Side-chain substitutions in a minibinder against a MazG-like family protein

A phenylalanine on one helix of the target, a MazG-like family protein, lies at the centre of the site covered by this 66-residue, three-helix minibinder. All structures and binding changes described here are computed predictions, not experimental observations.

Target sequence: MSMYKGDFDITKTIRIIERLKSQLLSNVSALFSNMAEGNTGDNNENIDILADIIILSYLLSDRLGVSNEALDVKLINKLRLASLQDAENSEWVQEILTLSKHLNKSRQI

Starting binder: SRAEQVRRDWSNPPKREALARFLDEQERESEEIIANSSDPDERRFAEIYLSLVRAVKAALAAFVAS

That phenylalanine, target F32, is initially surrounded by binder L19, L23, Y49, L52, V53 and V56. Each round makes substitutions in the parent sequence, meaning the best binder so far.

Round 1 tries F22->V/V56->I, and predicted binding drops sharply. In the parent sequence, F22 on helix 2 rests against target M35 and A36, while V56 on helix 3 meets target V28, S29 and F32. The variant cannot be placed reliably, and neither substitution can be blamed alone.

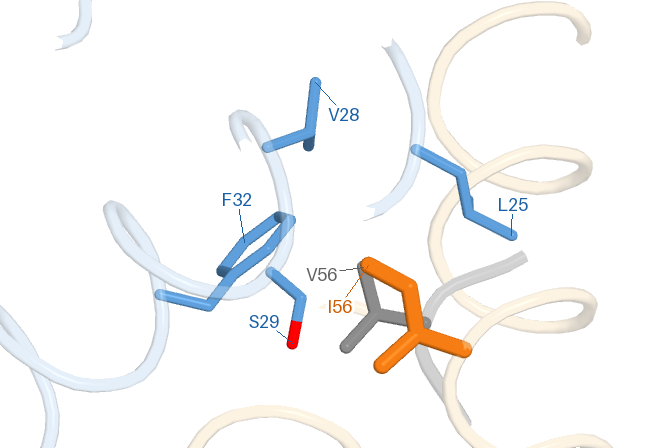
Binder V56->I, with the old side chain gray, the new one orange, and target L25, V28, S29 and F32 blue. Here and below, any dashes link polar atoms that lie close in one sampled model; only those that persist from model to model count as bonds in the text.

As a result of L23->Y in round 2, modelled affinity decreases greatly. The leucine, on helix 2, lies against target F32, whereas the tyrosine variant has no dependable binding mode. A large ring probably crowds this spot.

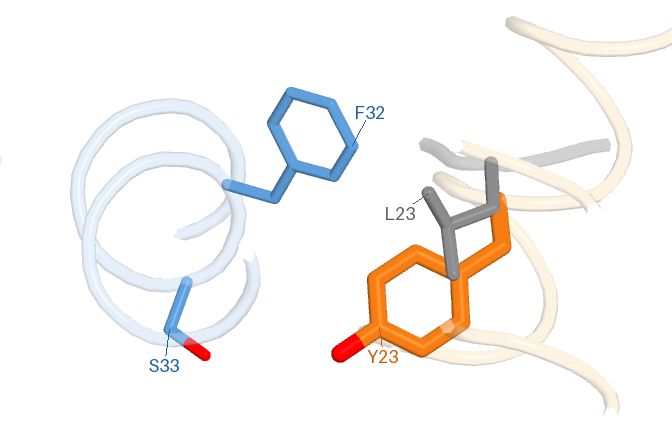
Binder L23->Y beside target F32 and S33.

In round 3, the predicted interaction of the R44->F variant gains strength, and the substitution is kept. The arginine, on helix 3, has no stable partner, and the phenylalanine only grazes target K78. The benefit may be indirect: binder R2, P40 and D41 gain contact with target A30, Q85 and I96, respectively, although binder Q5 loses its hydrogen bond to target E45.

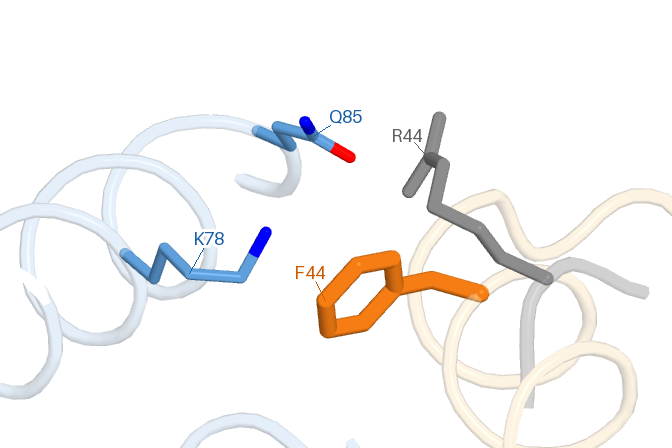
Binder R44->F near target K78 and Q85.

Round 4 tests D41->S/V56->L, and computed binding falls steeply. D41, early in helix 3, lies against target A82 and I96, and binder V56 adjoins target F32. With no trustworthy structure for the variant, contacts cannot explain the loss.

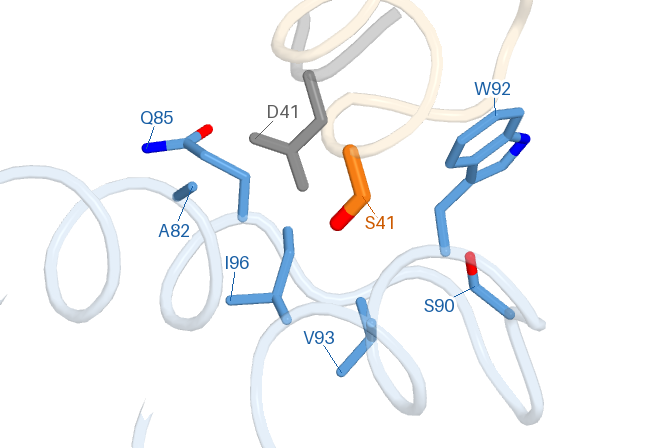
Binder D41->S with target A82, Q85, W92 and I96.

With R2->L in round 5, expected affinity decreases markedly. The arginine, on helix 1, hydrogen-bonds to target N27, forms a salt bridge with target D52 and touches target S26, A30 and I49. Leucine retains only packing against target N27 and A30, suggesting that a purely nonpolar side chain suits this partly polar patch poorly.

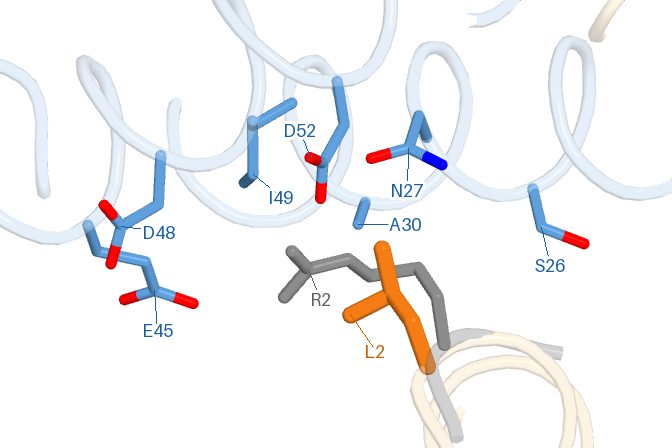
Binder R2->L among target S26, N27, A30, I49 and D52.

In round 6, the modelled interaction of the L23->F variant is far weaker than that of the parent sequence. Leucine's contact with target F32 gives way to an uncertain placement. Since phenylalanine fares like tyrosine, ring bulk is a likelier cause than the hydroxyl.

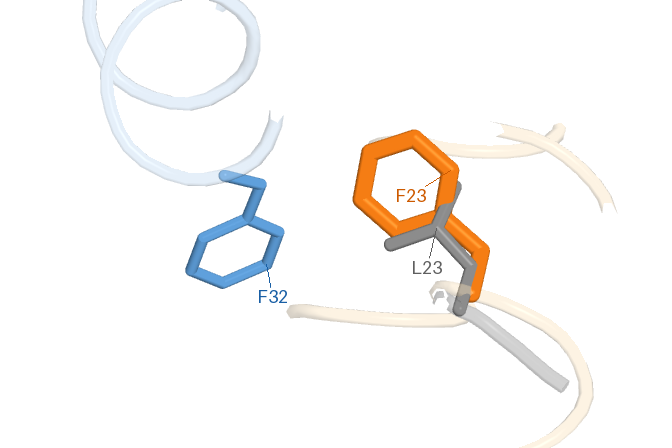
Binder L23->F next to target F32.

Round 7 tries E42->D, and predicted binding drops. The glutamate, on helix 3, brushes target W92, and the shorter aspartate hydrogen-bonds to it. Binder D39 also reaches target S90, but binder D41 leaves target A82 and I96, and binder R2 leaves target A30. The lost packing may outweigh the new bond.

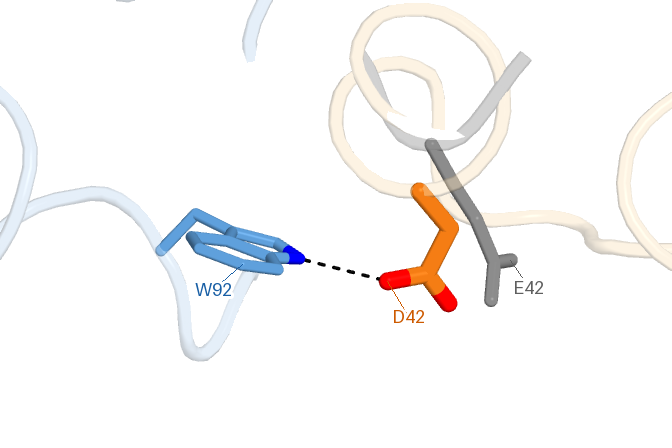
Binder E42->D beside target W92.

Following L23->I/E42->R in round 8, computed affinity decreases greatly. One substitution moves a side-chain branch point beside target F32, and the other reverses a charge near target W92. No reliable complex emerges, and their effects cannot be separated.

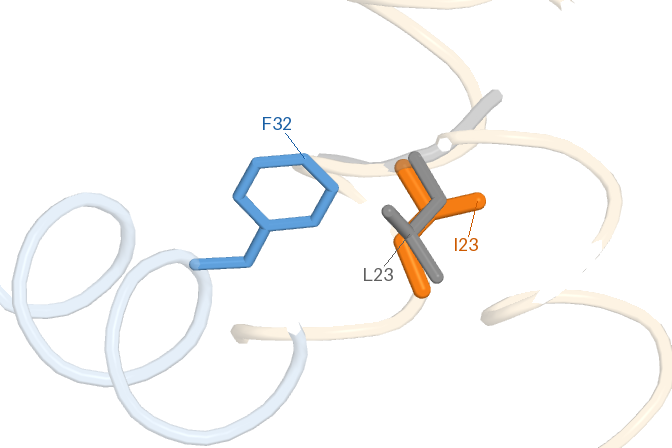
Binder L23->I next to target F32.

In round 9, the predicted interaction of the D41->S variant strengthens, making it the parent sequence. Aspartate's packing against target A82 and I96 is replaced by a hydrogen bond to the backbone of target A82, which binder F44 now touches too. A small, neutral donor plausibly suits a site near acidic target D86. This result also implicates V56->L in the round 4 loss.

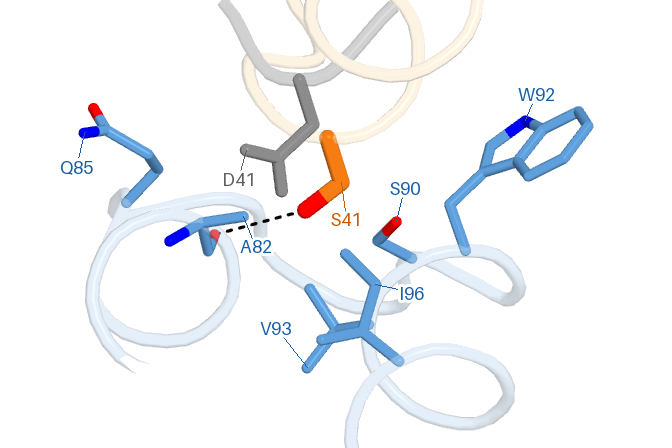
Binder D41->S with target A82, Q85, W92 and I96.

Round 10 tests A18->R/D39->S, and modelled binding rises, so both are carried forward. On helix 2, an alanine that scarcely reaches target A36 becomes an arginine forming a salt bridge with target E37. Binder loop residue 39 switches its hydrogen bond from target S90 to D86, which also gains bonds from binder S41. Both changes plausibly complement the target's negative charge, but neither is tested alone.

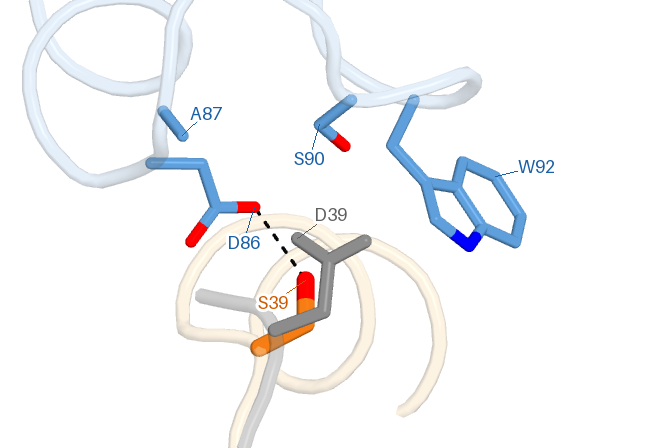
Binder D39->S near target D86, A87, S90 and W92.

After R7->L in round 11, predicted affinity holds, and the parent sequence stays. Neither side chain at this helix 1 position makes lasting contact with the target, which probably explains the indifference.

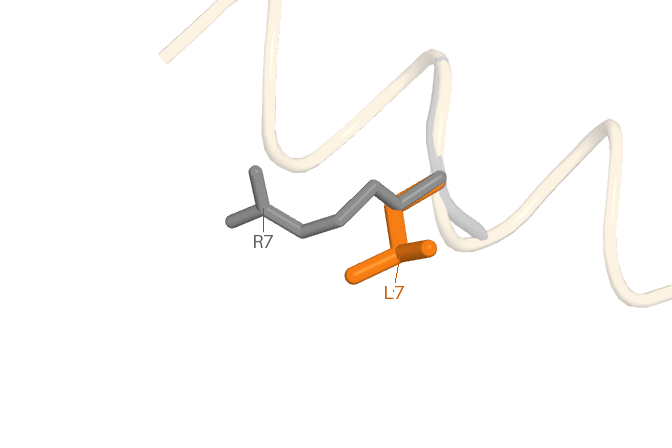
Binder R7->L, with no target residue close enough to draw.

In round 12, the A3->Y/F44->Y variant roughly keeps the computed binding strength of the parent sequence and is not adopted. Binder residue 3 only skims target S26 in either form. Binder residue 44 exchanges packing against target A82 for a hydrogen bond to target K78, possibly an even trade.

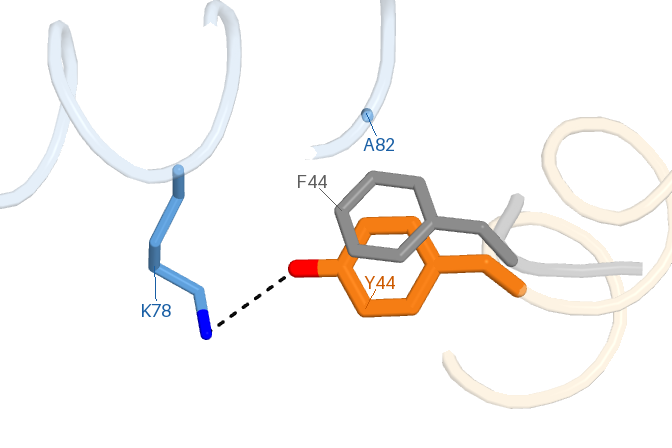
Binder F44->Y beside target K78 and A82.

Round 13 tries V56->M, and predicted binding falls. Methionine meets target V28, S29 and F32 as valine does, but binder L52 loses target V28 and binder A59 loses target L25. The longer side chain may push helix 3 away, consistent with the apparent cost of leucine here.

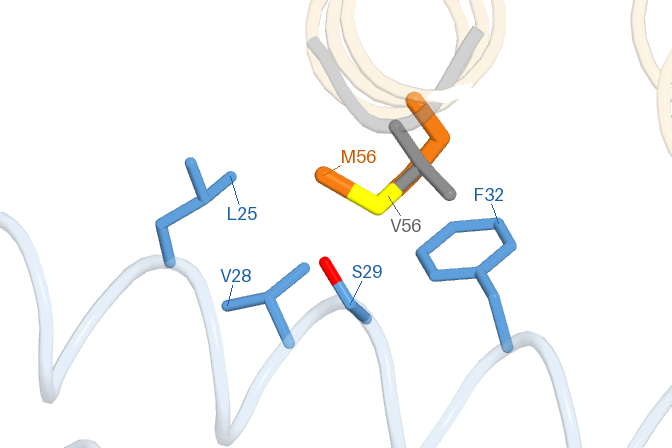
Binder V56->M among target L25, V28, S29 and F32.

As a result of E42->V/A55->F in round 14, modelled affinity decreases. Valine preserves glutamate's contact with target W92, and phenylalanine, on helix 3, leans on target L25, which alanine hardly reaches. However, binder S41 loses its bond to the target A82 backbone, and binder L52 parts from target V28. These losses may outweigh the added packing, though either substitution could cause them.

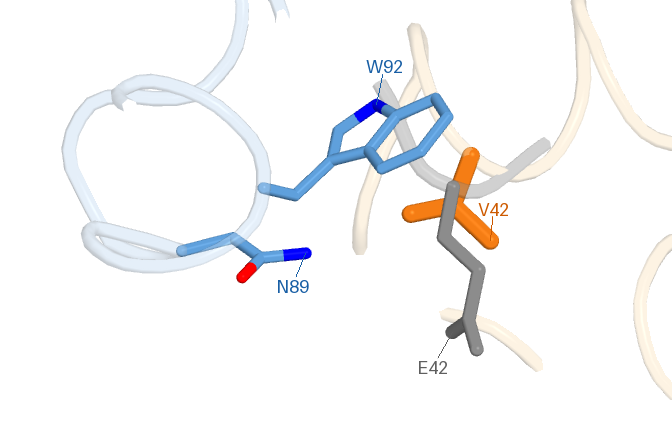
Binder E42->V near target N89 and W92.

In round 15, the predicted interaction of the L23->V/A59->T variant keeps about the same strength, and the parent sequence is retained. Valine reaches target F32 less well than leucine, threonine keeps alanine's contact with target L25, and binder V56 loses target S29. Binder position 23 appears to tolerate shrinking better than enlargement.

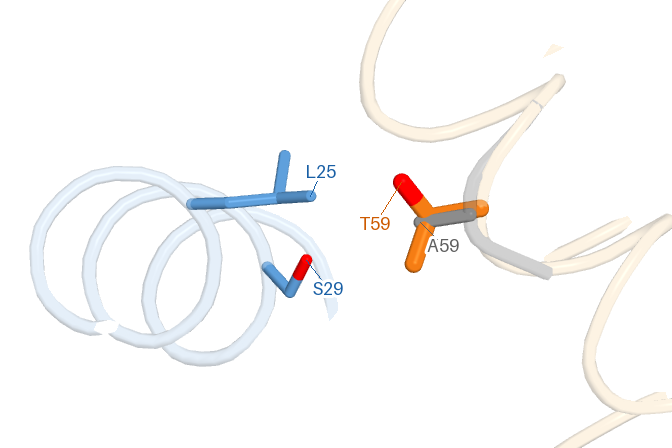
Binder A59->T beside target L25 and S29.

Round 16 tests F22->W/V56->I, and computed binding drops. Tryptophan keeps target M35 and A36 and adds F32, while binder L23 loses its own contact with that ring. Isoleucine has the same partners as valine. Crowding around target F32 is plausible, from either enlarged side chain.

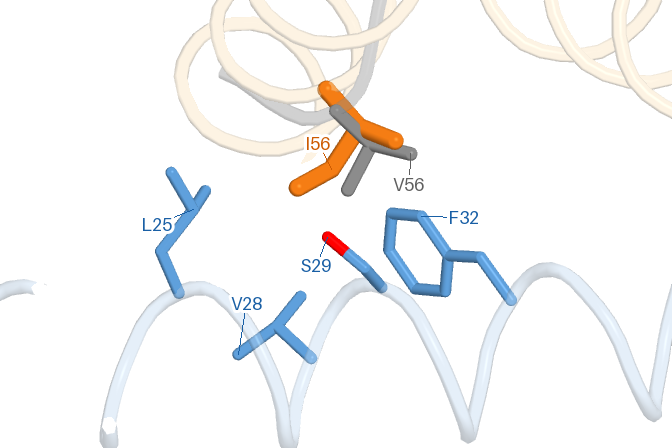
Binder V56->I among target L25, V28, S29 and F32.

With R2->S/F45->V in round 17, expected affinity increases, and both are kept. By now binder R2 touches target S26, N27 and I49 without its earlier polar bonds. Serine gives up target I49 but restores the hydrogen bond to target N27, which a leucine side chain cannot make. On helix 3, valine keeps phenylalanine's contact with target W92 and loses I96. The restored bond may help, but the credit cannot be divided.

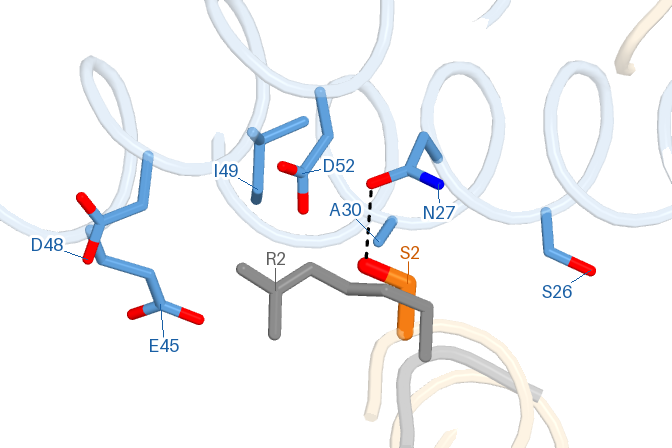
Binder R2->S among target S26, N27, I49 and D52.

In round 18, the modelled interaction of the E42->I/L52->R variant loses much of its strength. Isoleucine still meets target W92, although binder S41 no longer does. Arginine, on helix 3, keeps leucine's contact with target F32 but loses V28. A charge in this nonpolar cluster is a likely cost, though it is not tested separately.

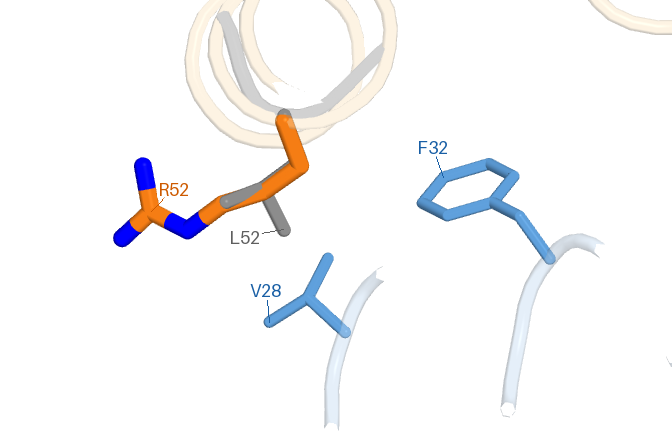
Binder L52->R beside target V28 and F32.

The best design overall comes from round 17. It carries R2->S/A18->R/D39->S/D41->S/R44->F/F45->V and is predicted to bind far better than the starting binder, in a confidently modelled complex.

Final binder: SSAEQVRRDWSNPPKRERLARFLDEQERESEEIIANSSSPSERFVAEIYLSLVRAVKAALAAFVAS

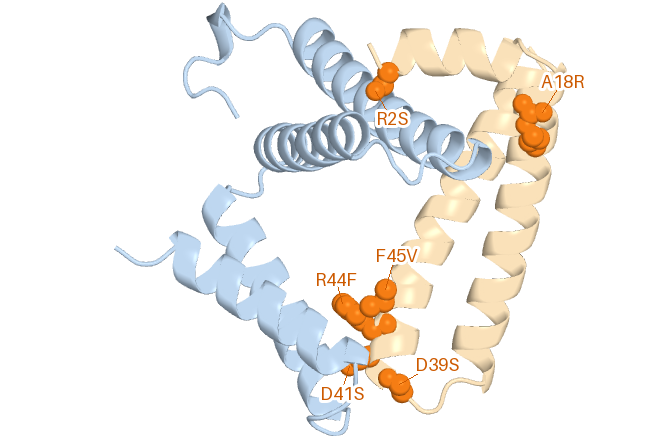
The final complex, with the target pale blue, the binder pale orange and side chains that differ from the start as orange spheres.

The predictions favor a closely fitted nonpolar core of binder L19, L23, Y49, L52, V53 and V56 around target F32, with binder F22 against target M35 and A36. At the edges, they favor serine at binder position 41 to bond with target A82 and D86, and an aromatic ring at binder position 44. Paired substitutions also support binder S39 facing target D86, binder R18 facing target E37, and binder S2 bonding to target N27. Binder E42 and V45 cover target W92, and no variant replacing that glutamate improves predicted binding.

The predictions disfavor aromatic rings at binder position 23, side chains larger than valine at 56, leucine at 2, aspartate at 41 or 42 and, less certainly, a charge at 52. On this target, they generally reward well-placed polar groups at the rim over extra bulk in the core.